Designing an antibody Fv against a Streptomyces DUF6233 domain-containing protein

Target, the DUF6233 domain-containing protein: MKTHFVVQQKRTPRSPEPAFIHLSDCTMIEGTPHPIRPDEARAALADPNIEPCRFCRPDTGLGILE

Starting Fv, with heavy and light chains each numbered sequentially: VH: QVQLKESGPGLVAPSQSLSITCTVSGFSLTDYGVNWIRQPPGKGLEWLGMILSGGNTSYNSALKSRLSITKDNSKSQVFLKMNSLQTDDTARYYCARDNGDHDLDLYFDYWGQGTLVTVSA VL: DIQMTQTTSSLSASLGDRVTISCRASHDISKYLNWYQQKPDGTLKLLIYYASSLQSGVPSRFSGSGSGTDYSLTISNLEQEDVATYFCQQDYSMPITFGGGTKLEIK

Co-folded model of the target and the binder:
Amino acid sequence: MKTHFVVQQKRTPRSPEPAFIHLSDCTMIEGTPHPIRPDEARAALADPNIEPCRFCRPDTGLGILE
Amino acid sequence: QVQLKESGPGLVAPSQSLSITCTVSGFSLTDYGVNWIRQPPGKGLEWLGMILSGGNTSYNSALKSRLSITKDNSKSQVFLKMNSLQTDDTARYYCARDNGDHDLDLYFDYWGQGTLVTVSA
Amino acid sequence: DIQMTQTTSSLSASLGDRVTISCRASHDISKYLNWYQQKPDGTLKLLIYYASSLQSGVPSRFSGSGSGTDYSLTISNLEQEDVATYFCQQDYSMPITFGGGTKLEIK
Repeated sequence: MKTHFVVQQKRTPRSPEPAFIHLSDCTMIEGTPHPIRPDEARAALADPNIEPCRFCRPDTGLGILE
Repeated sequence: QVQLKESGPGLVAPSQSLSITCTVSGFSLTDYGVNWIRQPPGKGLEWLGMILSGGNTSYNSALKSRLSITKDNSKSQVFLKMNSLQTDDTARYYCARDNGDHDLDLYFDYWGQGTLVTVSA
Repeated sequence: DIQMTQTTSSLSASLGDRVTISCRASHDISKYLNWYQQKPDGTLKLLIYYASSLQSGVPSRFSGSGSGTDYSLTISNLEQEDVATYFCQQDYSMPITFGGGTKLEIK
């Protein structure tokens, strides 16, 4: 299955969440994003240091409770 | 020093297109995004859209069909184009630098002085 | 769309006063709330970002607070240069939206 998610590391994190997960077509993606499979994205979002992008809401796409 | 300056036509006839150039200095368009905001006389601020450092754009959905934002990184210029102008498009148009490339922050830390555009028959 | 409401459109205060400007969001915006000062000549300046973080170069008499839907900008020890219109702005979701502004005058 094709990856529809990317991980983007924050450059200057304001919080303990050092990275974002986006949908691959998100307009807010910057830097050098890395493709990630849906099961990897779900596992990453269990980490309190990984934040779903609030603009494209990949957590909703993965069926994760907000 | 970080500076942004808008240059526009001043007066535009209805149904015509608006083109405004934002010229920036003191930072690179490959590092920061630029946003367009307008303010009708005596009224509040309306966000129009943005272009990120990597070239991705996002537009206010109310205006999306009429807007185009592009840039030339080597010239330090960002361009706003708006089609099908009407008199209620009369406003002061601003460009502003955002921080969205860093931690998805869209606060505007430096603004141009704004340029008044009047749409009049 | 998230609507931002500043119910007080105009406010008059004396030099040295402490003033508070309120901003309410139609939805929880999780502190993604910024404050701007617009001088009478139209010049805009960022004061506060992420509800309470003071922008570099802004006097410490400016402060921000709030969470959820309710946010405030406080100016302590009001000075003549603080005559301006103050706007809140959310960056929680697209489209980016601003409050209607609060004009501050010195009496």

Every structure and binding effect here is computed rather than measured.

1. Q: Do heavy D103L and L106T weaken or strengthen the binder's grip? A: They weaken the predicted grip greatly. In the starting CDR-H3, D103 rests against target K10 and P13 and hydrogen-bonds to the R14 backbone, while heavy L106 lies on target M28 and F55. Small, polar threonine may cover that greasy pair poorly, but the mutant cannot be placed reliably, and either mutation could be responsible. The starting design remains the current lead.

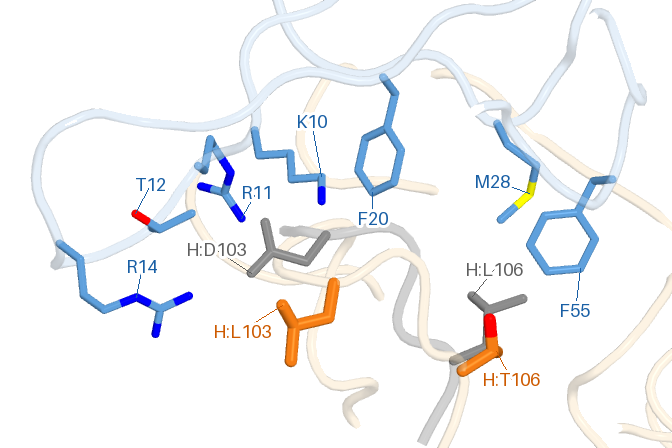
Heavy D103L and L106T, with old side chains gray, new ones orange and target residues, including K10, R14, M28 and F55, blue. The close-ups each come from a single predicted structure, whose polar contacts are dashed; the text follows the consensus of the predictions, so the two can differ.

2. Q: Do heavy D103R and light S93M make the antibody bind better? A: Yes, predicted binding goes up. Heavy R103 trades the aspartate's contacts for target P16 and E17, whose negative charge plausibly suits arginine. Light 93, in CDR-L3, only grazes target F55 before and after, and heavy S53 loses its hydrogen bonds to target E30. Both mutations enter the current lead.

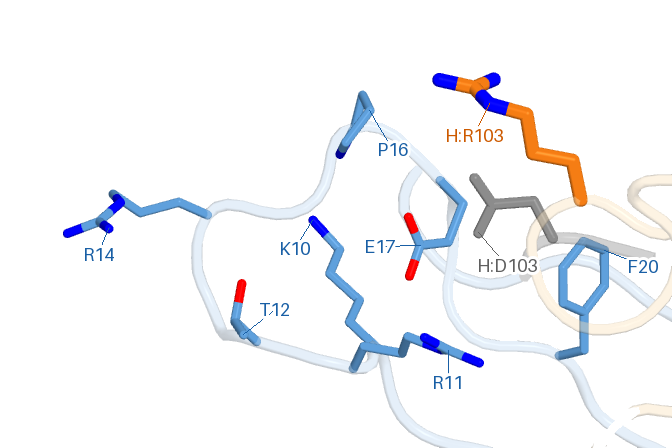
Heavy D103R with target K10, R14, P16 and E17.

3. Q: Do heavy T57I, H102Y and L106N favour binding or disfavour it? A: They strongly disfavour it in the prediction, which yields no dependable pose. In the current lead, heavy T57 of CDR-H2 merely brushes target T27, heavy H102 hydrogen-bonds to target R11, and heavy L106 covers target M28 and F55. A polar amide on that nonpolar patch is one suspect among the three.

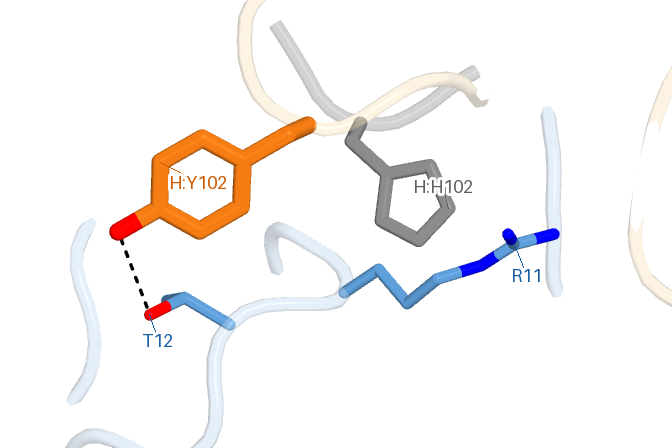
Heavy H102Y with target R11 and T12.

4. Q: What's the likely effect of heavy H102Y with D105N? A: A large predicted loss in binding. Heavy 102 leaves target R11 for M28 and E30, while heavy 105 still just skims target R54. The pose shifts: heavy L104 comes off target F20 and M28, and heavy N56 loses its hydrogen bond to the target I29 backbone. Losing that hydrophobic packing may explain the cost.

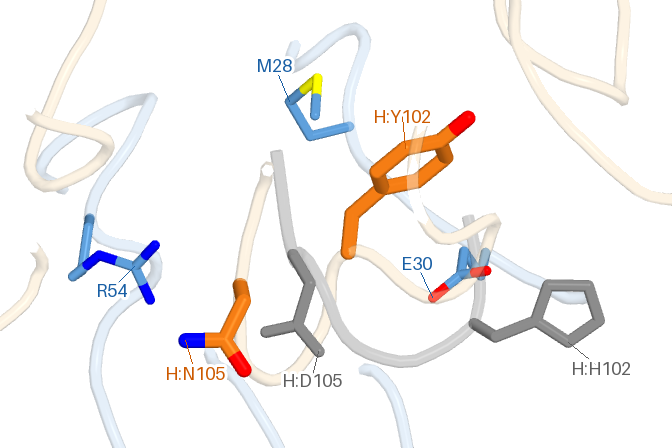
Heavy H102Y and D105N with target M28, E30 and R54, the old binder laid onto the new pose.

5. Q: Should we consider heavy D105Q with L106F a downgrade from the current lead? A: No, it is predicted to be essentially a lateral move. Phenylalanine covers target M28 and F55 as leucine does, suggesting room for another hydrophobe, and heavy 105 stays marginal. Heavy D101 gains a backbone hydrogen bond to target R11, but heavy L104 loses target M28 and light D91 loses its salt bridge to target R54. Neither mutation is kept.

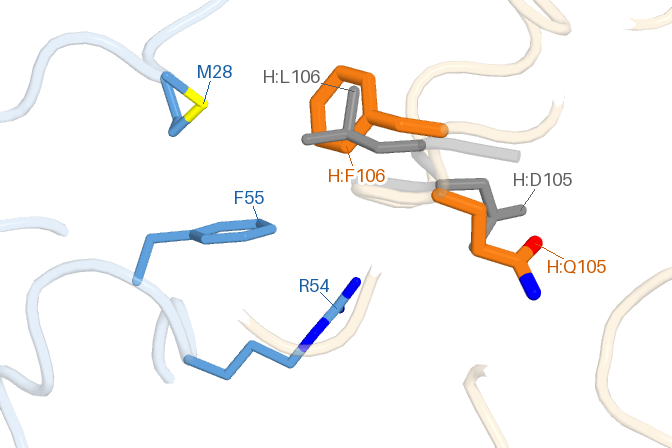
Heavy L106F and D105Q with target M28, R54 and F55.

6. Q: Would you expect heavy D105N and L106N to destabilise the complex? A: Yes, the modelled complex is greatly destabilised, with no trustworthy pose. Heavy D105 hardly reaches target R54, whereas heavy L106 sits on target M28 and F55. Since the previous mutant tolerates an amide at 105, the likelier trouble is the loss of a hydrophobe at 106.

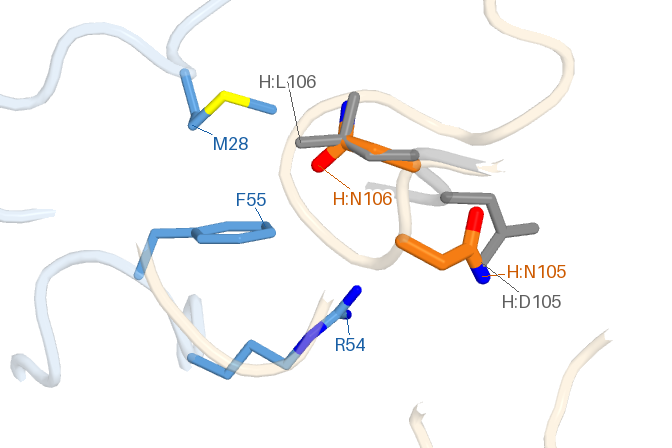
Heavy L106N and D105N with target M28, R54 and F55, the mutant laid onto the earlier design's pose.

7. Q: Do heavy R103I and light D91I weaken or strengthen the grip? A: They weaken it sharply in the model, leaving the pose uncertain. In the current lead, heavy R103 meets target P16 and E17, and light D91 holds target R54 through a salt bridge and a backbone hydrogen bond. Isoleucine cannot pair with a charge, so both sites may suffer.

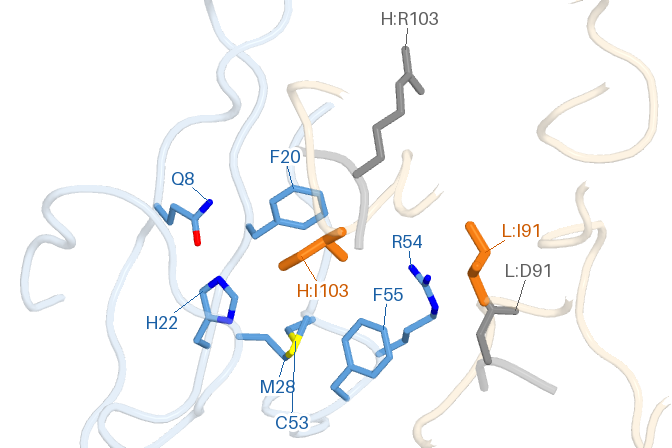
Heavy R103I and light D91I with target F20, M28, R54 and F55.

8. Q: Do heavy D98K and H102Y make the antibody bind better? A: Yes, computed binding goes up. Where histidine engages only target R11, tyrosine spreads across K10, R11, E17, E30 and G31, and heavy S53 regains a hydrogen bond to target E30. Heavy 98 makes no lasting target contact as either residue. H102Y also appears in two much poorer mutants, so its company seems to matter, perhaps through the shape of CDR-H3. Both mutations join the current lead.

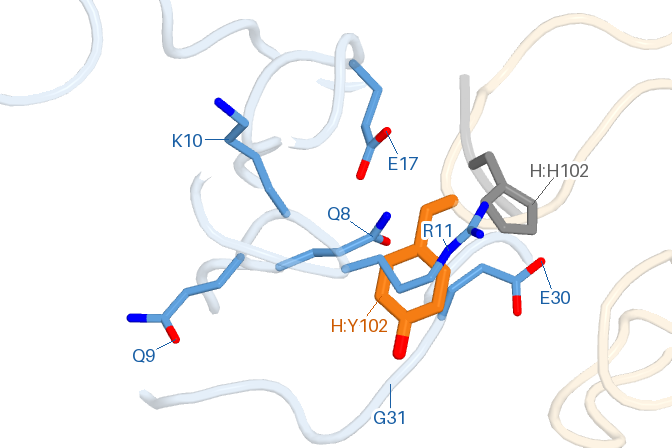
Heavy H102Y with target K10, R11, E17, E30 and G31.

9. Q: Do heavy L106R and light Y92W favour binding or disfavour it? A: They heavily disfavour predicted binding, and no clear pose emerges. Arginine brings a charge to where heavy L106 covers target M28 and F55, a probable mismatch. Light Y92 only brushes target R54, F55 and R57, though a bulkier tryptophan could crowd them.

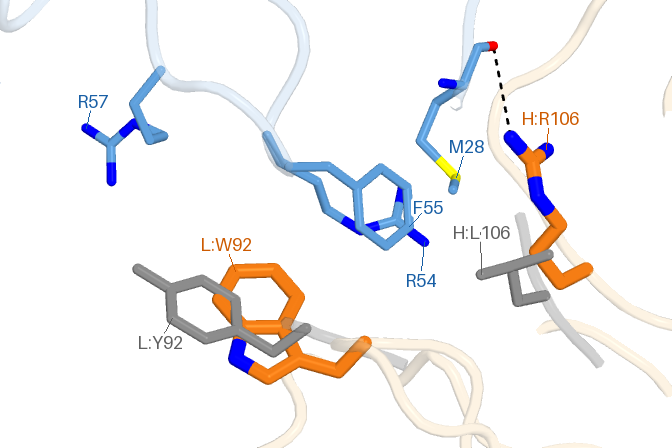
Light Y92W and heavy L106R with target M28, R54, F55 and R57.

10. Q: What's the likely effect of heavy G54Y with L104W? A: A steep loss in modelled binding, without a credible pose. Heavy L104 nestles among target F20, M28, C53 and F55, its backbone hydrogen-bonded to R54, and tryptophan may be too big for that space. Heavy G54 lies at the edge of target E30, where CDR-H2 may also lack room for a ring.

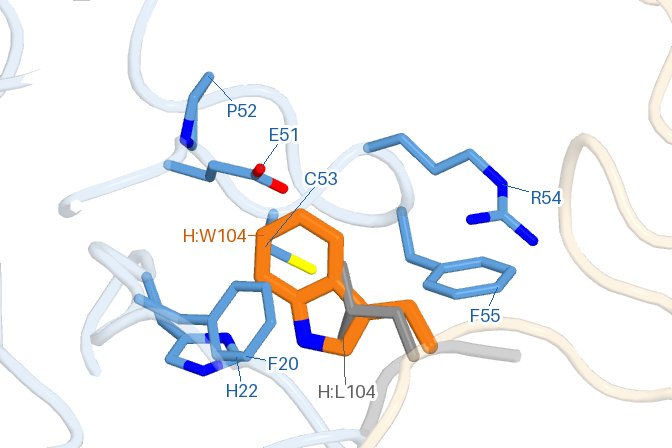
Heavy L104W with target F20, H22, C53, R54 and F55.

11. Q: Is heavy S58E with L104Y a downgrade from the current lead? A: Yes, a severe predicted downgrade, with the pose unresolved. Heavy S58 scarcely meets target T27, so suspicion falls more on heavy 104, where a large aromatic again replaces the leucine against target F20, M28, C53 and F55. The added charge at heavy 58 could still contribute.

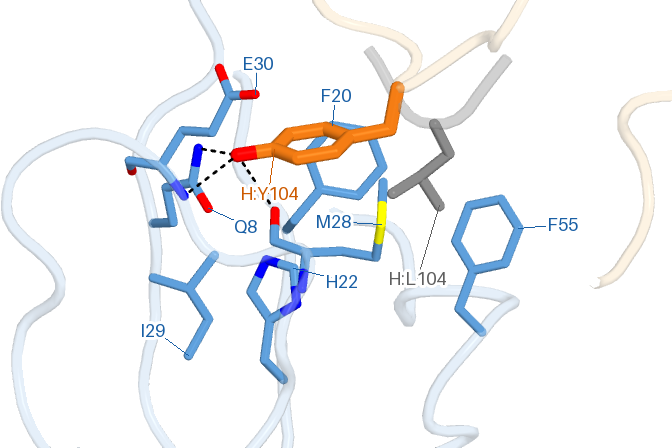
Heavy L104Y with target F20, H22, M28 and F55.

12. Q: Would you expect heavy S53Q and light Y32I to destabilise the complex? A: Yes, the complex is predicted to be far less stable, and its arrangement is uncertain. Heavy S53 hydrogen-bonds to target E30, and light Y32, in CDR-L1, lies against target R54. Glutamine may overshoot the serine's partner, while isoleucine offers arginine no aromatic face.

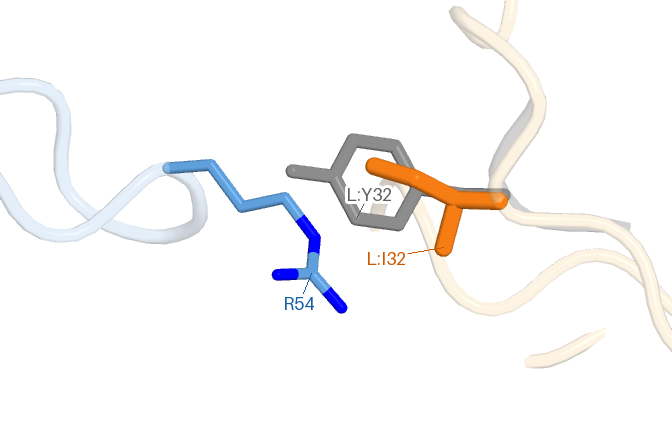
Light Y32I with target R54, the mutant laid onto the earlier design's pose.

13. Q: Do heavy L52R and light D91E weaken or strengthen the grip? A: They weaken the predicted grip. Heavy R52 keeps the leucine's packing against target M28 and E30, adding a salt bridge to E30 and hydrogen bonds to the T27 and M28 backbones. Light E91 retains both links to target R54. These contacts do not explain the loss, and the current lead stands.

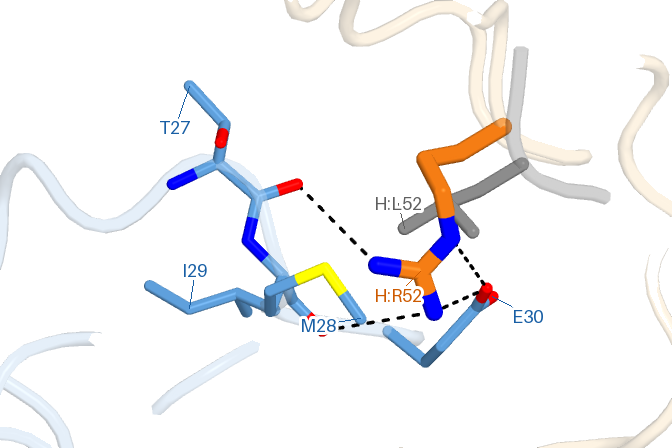
Heavy L52R with target T27, M28, I29 and E30.

14. Q: Do heavy N99P, heavy Y107W and light Y92G make the antibody bind better? A: Yes, predicted binding rises. Neither heavy position holds the target steadily, before or after, and light 92 stays peripheral. Elsewhere, heavy D31 gains a salt bridge to target R11, and heavy S53 and G54 gain backbone hydrogen bonds to target E30. Heavy Y102 lets go of target E17, and heavy L104 loses its backbone bond to target R54. The benefit seems indirect, perhaps from reshaped loops, and all three mutations enter the current lead.

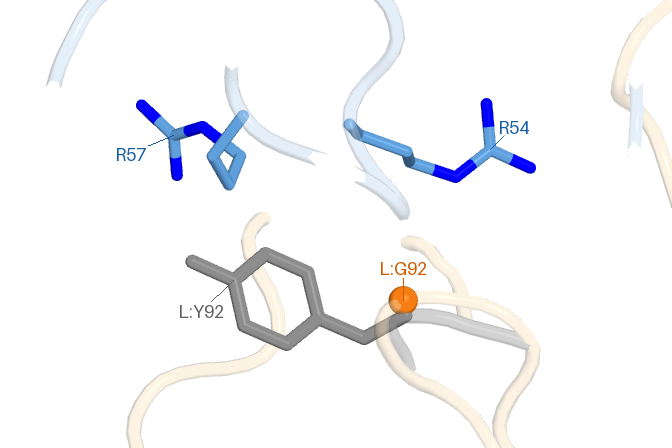
Light Y92G with target R54 and R57.

15. Q: Do heavy R103Q and L104P favour binding or disfavour it? A: They strongly disfavour computed binding. Glutamine gives up the salt bridge that heavy R103 now makes with target E17. Proline touches target F20 and F55 where leucine covers F20, M28 and C53, and heavy G54 loses its backbone bond to target E30. Lost charge pairing and a constrained backbone may both contribute.

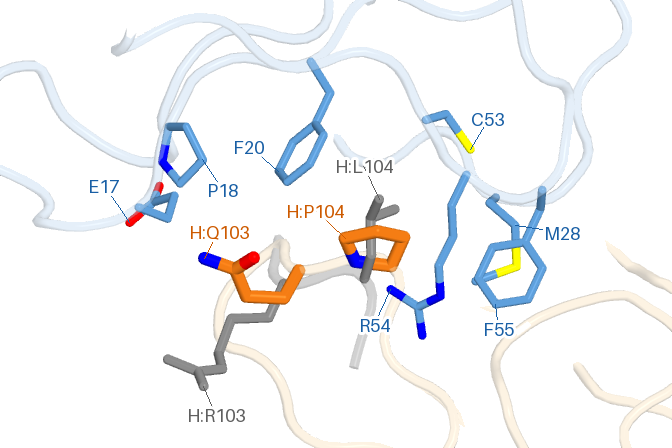
Heavy L104P and R103Q with target E17, F20, M28, C53 and F55.

The best design is mutant 14, predicted to bind far better than the start, with a confidently modelled interface. It carries heavy D98K, N99P, H102Y, D103R and Y107W, plus light Y92G and S93M.

Its sequence: VH: QVQLKESGPGLVAPSQSLSITCTVSGFSLTDYGVNWIRQPPGKGLEWLGMILSGGNTSYNSALKSRLSITKDNSKSQVFLKMNSLQTDDTARYYCARKPGDYRLDLWFDYWGQGTLVTVSA VL: DIQMTQTTSSLSASLGDRVTISCRASHDISKYLNWYQQKPDGTLKLLIYYASSLQSGVPSRFSGSGSGTDYSLTISNLEQEDVATYFCQQDGMMPITFGGGTKLEIK

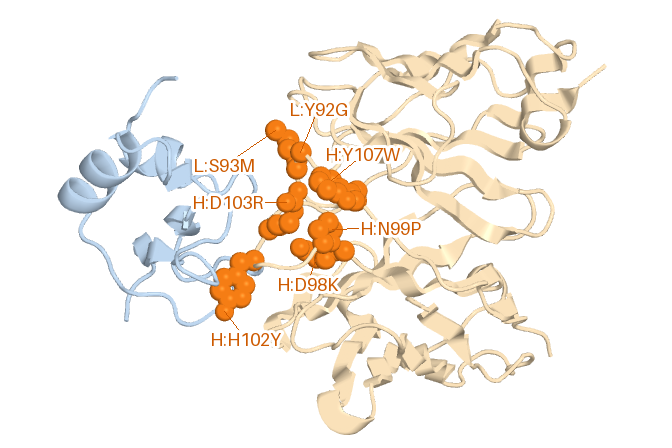
The whole final complex, target pale blue and binder pale orange, with side chains that differ from the start as orange spheres.

What does this target want? The predictions favour hydrophobic cover for target F20, M28, C53 and F55: leucine at heavy 104 and leucine, or possibly phenylalanine, at heavy 106, supported by heavy M50, heavy L52 and light M94. Around that core they favour complementary charges, with heavy R103 facing target E17, heavy D31 and D101 facing target R11, and light D91, alongside aromatic light Y32, facing target R54. Small heavy S53 and G54 hydrogen-bond to target E30, and heavy Y102, in a suitable loop, spans target Q8, K10, R11, E30 and G31.

The predictions argue against polar or charged residues at heavy 106, large aromatics or proline at heavy 104, and removing the partners of target E17 and R54. Extra contacts alone promise no gain, while positions with little direct contact are worth exploring. Because every mutant combines mutations, each single-position preference remains an inference.